# Editing a minibinder against an actinomycete N-acetyltransferase domain

The binder covers a mixed surface on an N-acetyltransferase domain-containing protein from Actinomycetes: several strands, the helices flanking them and nearby loops, one of them acidic. All structures and binding effects here are computed, and none is measured.

Target: MTEALRRTWAKDLDAQTLYELLKLRVEVFVVEQAIPYPELDGRDLLAETRHFWLETSDGEVICTLRLMEEHAGGEKAFRIGRLCTKRSARGQGHTTRLLRAALAEVGDYPCRINAQTYLADMYAQHGFVRDGDDFLDDGVPHVPMLRPGSGLAEKP

Starting binder, 85 residues: MSPRDRGGDVTAGMSLRERIDFALRVLEVFARRADPAEARRLRRSIARLRRAAARATTDEERKAIIRAQARLILAYFRRRGVVTI

Each mutant is compared with the working design, the best so far.

## Asparagine in place of Ile85

Problem: Does asparagine in place of the binder's Ile85 reduce binding?

Solution: Yes, it is predicted to reduce it sharply. Ile85 ends the binder, nestling against the target's Ile80, Leu83, Ile113 and Tyr123 and pairing its backbone with Arg82 and Leu83. The mutant has no reliable placement, probably because a polar amide suits this oily pocket poorly. We keep isoleucine.

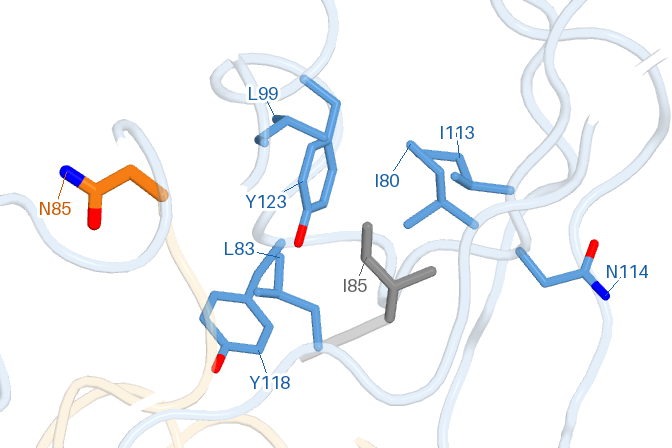
Asparagine in place of Ile85, overlaid on the earlier pose near Ile80, Leu83 and Ile113, with the old side chain gray, the new orange and target residues blue. These views use one predicted model apiece and draw its polar contacts as dashes; the discussion ignores those that don't recur across predictions.

## Glutamate in place of Arg80

Problem: Does glutamate in place of Arg80 strengthen, weaken or preserve binding?

Solution: It weakens it greatly, by this estimate. Arg80, in the binder's third helix, lies against the target's Arg87 and makes a backbone hydrogen bond to Arg90. Reversing its charge should relieve repulsion, yet the pose becomes uncertain. The contacts do not explain this, and arginine stays.

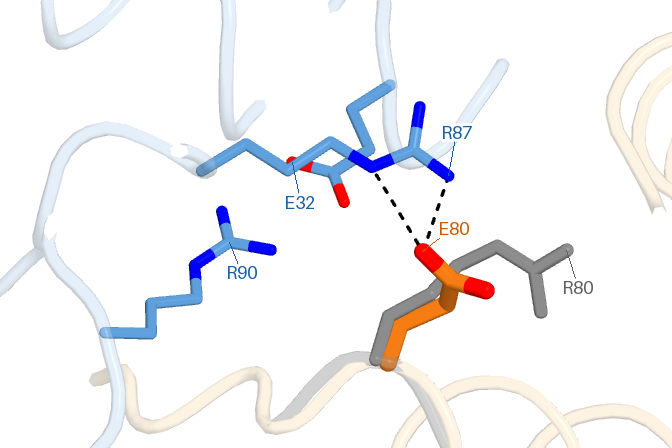
Glutamate in place of Arg80, with the target's Glu32, Arg87 and Arg90.

## Tyrosine in place of Leu74

Problem: Would tyrosine in place of Leu74 make the binder better?

Solution: Probably not; it looks unchanged. Both side chains reach from the third helix to the target's Tyr118, Val140 and Pro141. Tyrosine adds hydrogen bonds to Thr117 and the Pro141 backbone, but the binder's Arg78 loses touch with Tyr118, perhaps offsetting them. Leucine stays.

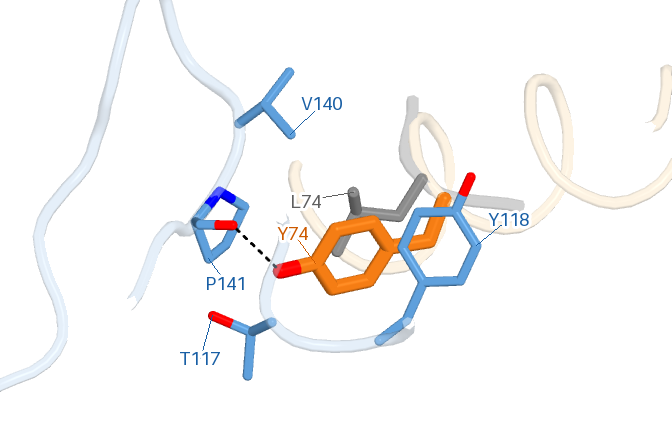
Tyrosine in place of Leu74, with the target's Thr117, Tyr118, Val140 and Pro141.

## Lysine in place of Asp5, tyrosine in place of Ile85

Problem: Which way do lysine in place of Asp5 and tyrosine in place of Ile85 shift affinity?

Solution: Downward; affinity likely drops steeply. Asp5, in the opening loop, has no steady contact, while Ile85 fills its pocket. No dependable pose emerges for the mutant. Tyrosine may be too bulky, though lysine could share the blame. Neither is kept.

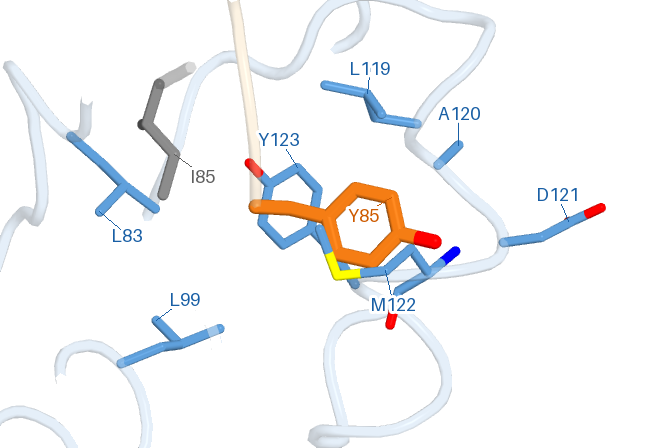
Tyrosine in place of Ile85, overlaid on the earlier pose near the target's Leu83, Leu119 and Tyr123.

## Glutamate in place of Thr84

Problem: Does glutamate in place of Thr84 reduce binding?

Solution: Yes, the predicted loss is large. In the binder's tail, Thr84 rests on the target's Phe29 and Cys84, and its backbone bonds to Tyr123. The mutant cannot be placed with confidence, plausibly because a longer, charged side chain fits badly here. Threonine remains.

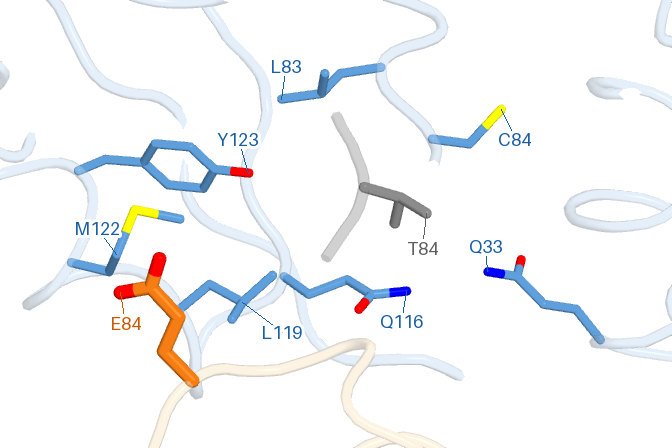
Glutamate in place of Thr84, overlaid on the earlier pose near the target's Gln33, Cys84 and Tyr123.

## Leucine in place of Phe30

Problem: What is your estimate for leucine in place of Phe30: stronger, weaker or preserved binding?

Solution: Much weaker, by this estimate. Phe30, in the first helix, leans on the target's Gln33. With leucine the pose is unsettled, suggesting that the broad ring gives needed support. We retain phenylalanine.

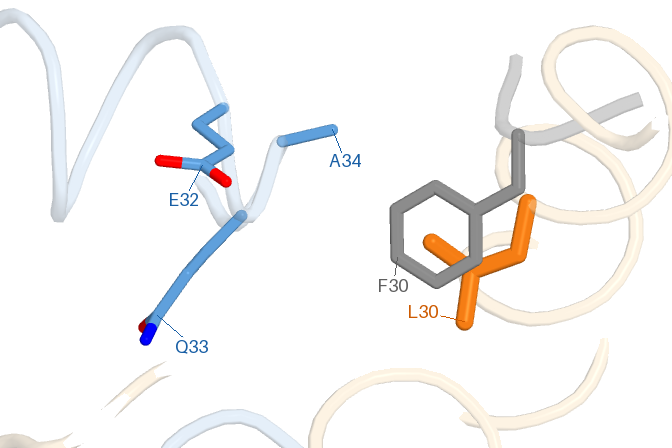
Leucine in place of Phe30, with the target's Glu32, Gln33 and Ala34.

## Proline in place of Gly8, arginine in place of Phe77

Problem: Would proline in place of Gly8 and arginine in place of Phe77 improve the binder?

Solution: Probably yes, and greatly. In the third helix, arginine keeps phenylalanine's contacts with the target's Gln33 and Val140, gives up Tyr118 and hydrogen bonds to Gln116. Its long stem and polar tip seem suited to this mixed patch. Proline grazes Asp138, where glycine had no steady partner, and may stiffen the loop. The binder's Asp5 also meets the target's Arg79. Credit cannot be divided, and both edits enter the working design.

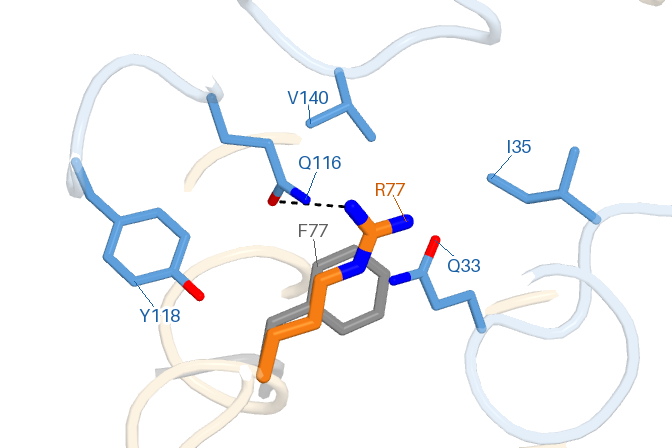
Arginine in place of Phe77, with the target's Gln33, Gln116, Tyr118 and Val140.

## Leucine in place of Phe30, alongside Pro8 and Arg77

Problem: Which way does leucine in place of Phe30 shift affinity now?

Solution: Downward; affinity likely drops. This time a pose holds, but leucine only brushes the target's Glu32 and Ala34, losing the ring's contact with Gln33. The smaller side chain apparently falls short, so Phe30 stays.

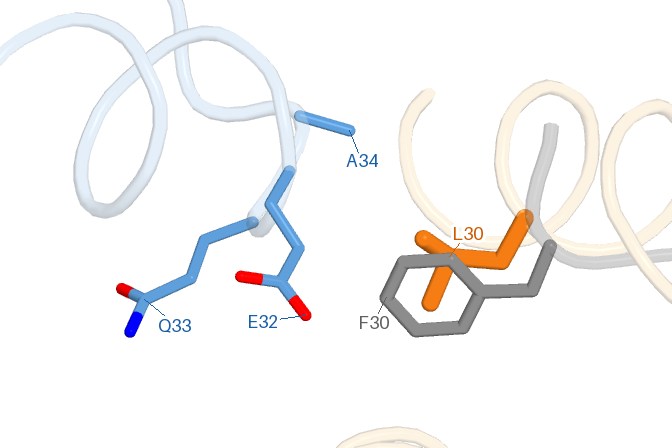
Leucine in place of Phe30, beside the target's Glu32, Gln33 and Ala34.

## Proline in place of Ser2

Problem: Does proline in place of Ser2 reduce binding?

Solution: No, predicted binding holds. Neither residue, near the binder's free end, steadily touches the target, which probably explains the indifference. Serine stays.

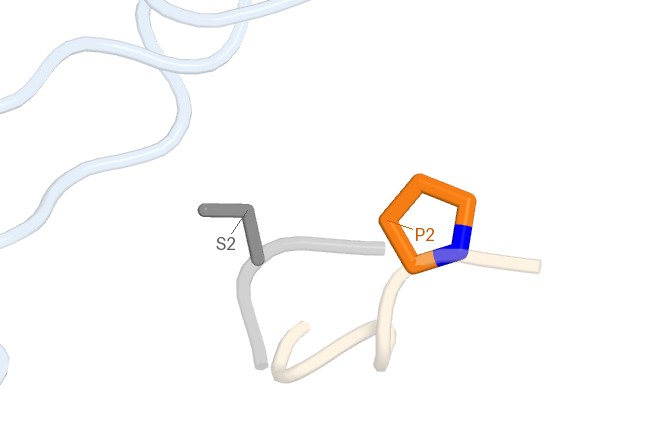
Proline in place of Ser2, with the old binder overlaid on the new pose and no target residue close enough to draw.

## Isoleucine in place of Val82

Problem: Does isoleucine in place of Val82 strengthen, weaken or preserve binding?

Solution: It strengthens it, by this estimate. This tail position keeps its backbone hydrogen bond to the target's Tyr118 and now reaches Glu32, although the binder's Arg80 no longer rests on Arg87. The extra carbon probably improves packing while retaining valine's branched shape. Ile82 joins the working design.

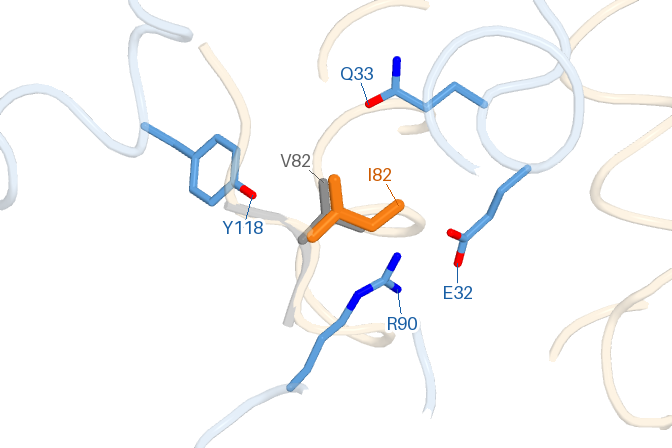
Isoleucine in place of Val82, with the target's Glu32, Gln33 and Tyr118.

## Proline in place of Asp9, glycine in place of Ala70

Problem: Would proline in place of Asp9 and glycine in place of Ala70 make the binder better?

Solution: Probably, yes. Asp9 bonds to the target's Asp138 backbone but brings negative charge near Asp137 and Asp138; proline merely skims them. In the third helix, glycine trades alanine's packing on Pro141 for glancing contact with it and Gly139.

The binder's loop also finds new partners: Arg4 forms a salt bridge with Asp137, Arg6 exchanges Phe135 for Tyr37, and Thr11 gains a backbone bond to Asp138. Relief of repulsion is a plausible cause, but neither edit is tested alone. Both carry forward.

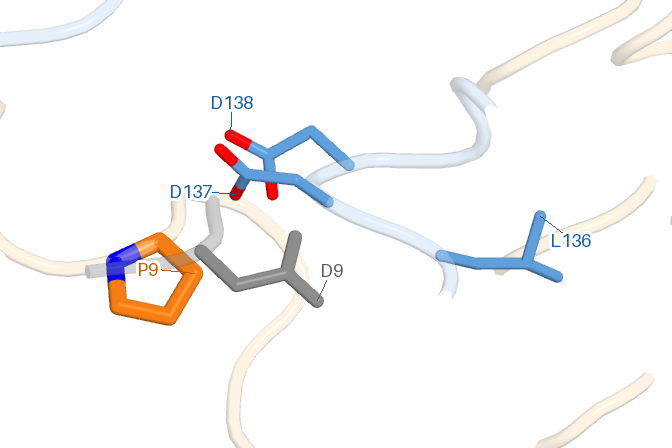
Proline in place of Asp9, with the target's Leu136, Asp137 and Asp138.

## Leucine in place of Thr11 and of Ile85

Problem: Which way does leucine in place of both Thr11 and Ile85 shift affinity?

Solution: Downward; affinity likely drops. Leu11 keeps the backbone bond to the target's Asp138 but lacks threonine's hydroxyl and its hydrogen bond. Leu85 preserves the pocket contacts and adds Ala115, while the binder's Val10 gains contact with Asp138. The missing hydroxyl is a suspect, though pocket fit could also matter. Neither edit stays.

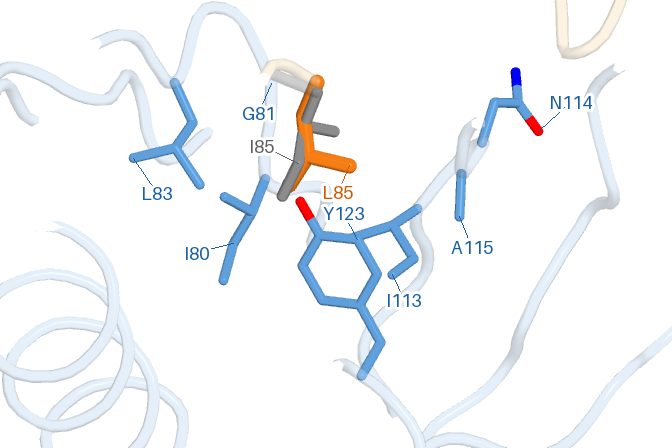
Leucine in place of Ile85, with the target's Ile80, Leu83, Ile113, Ala115 and Tyr123.

## Isoleucine in place of Leu74 and of Thr84

Problem: Does isoleucine in place of both Leu74 and Thr84 reduce binding?

Solution: Yes, it is expected to. By now Thr84 hydrogen bonds to the target's Gln33 and Gln116, which isoleucine's side chain cannot do. Position 74 loses Gln116 and Ile82 loses Gln33, although Val10 meets Asp138. Poorer engagement of these glutamines may explain the decline, with either edit contributing. Both are dropped.

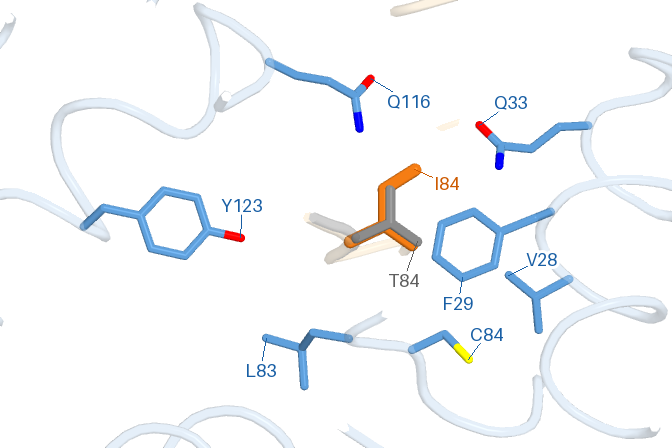
Isoleucine in place of Thr84, with the target's Phe29, Gln33, Cys84 and Gln116.

## Lysine in place of Arg6, leucine in place of Thr11

Problem: Do lysine in place of Arg6 and leucine in place of Thr11 strengthen, weaken or preserve binding?

Solution: They weaken it, by this estimate. Lysine retains arginine's packing on the target's Tyr37 and salt bridges to Asp137 and Asp138. Leu11 again forfeits a hydrogen bond to Asp138, which Val10 again touches. The repetition points toward Thr11's hydroxyl without isolating it. We keep Arg6 and Thr11.

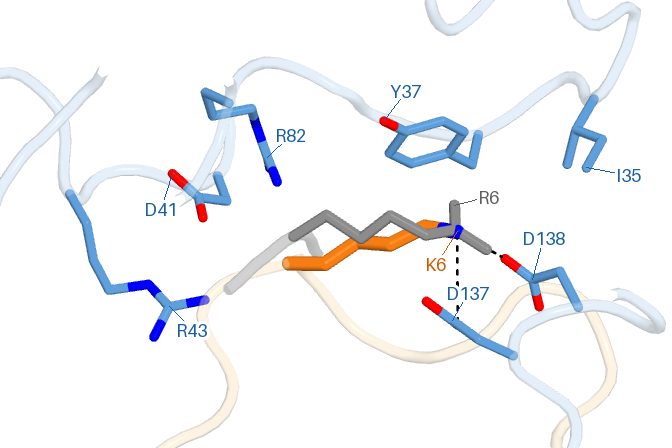
Lysine in place of Arg6, with the target's Tyr37, Asp137 and Asp138.

## Glutamine in place of Arg78

Problem: Would glutamine in place of Arg78 improve the binder?

Solution: Probably not; it looks unchanged. Either side chain lies against the target's Tyr118 from the third helix, so charge seems dispensable here. The binder's Asp5 gains a salt bridge to Arg79 and contact with Asn114, without evident benefit. Arginine stays.

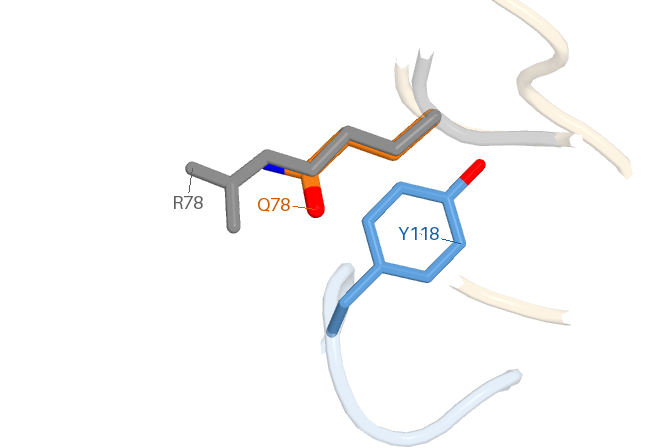
Glutamine in place of Arg78, with the target's Tyr118.

## What this target wants

The best design carries Pro8, Pro9, Gly70, Arg77 and Ile82. Its modelled interface is confident, and its predicted binding far exceeds that of the start.

Final binder: MSPRDRGPPVTAGMSLRERIDFALRVLEVFARRADPAEARRLRRSIARLRRAAARATTDEERKAIIRAQGRLILAYRRRRGIVTI

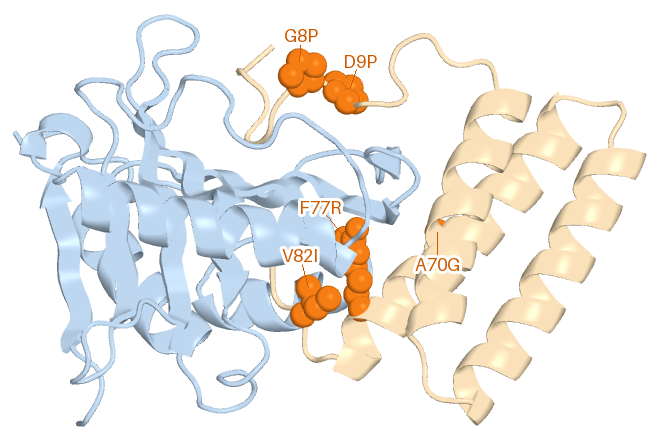
The final complex, with the target pale blue, the binder pale orange and side chains changed from the start as orange spheres.

The predictions favor a binder tail with isoleucine at 85 in the hydrophobic pocket, small polar threonine at 84, and isoleucine at 82. In the helices, they favor aromatic Phe30 against the target's Gln33, leucine or tyrosine at 74 and, as part of a paired edit, Arg77 reaching Gln33 and Gln116. Facing the target's acidic loop, they favor positive charge at binder positions 4 and 6, a hydroxyl at 11 and no acid at 9, though none is tested alone.

They argue against glutamate at 80 or 84, leucine at 30, and polar or bulky replacements at 85.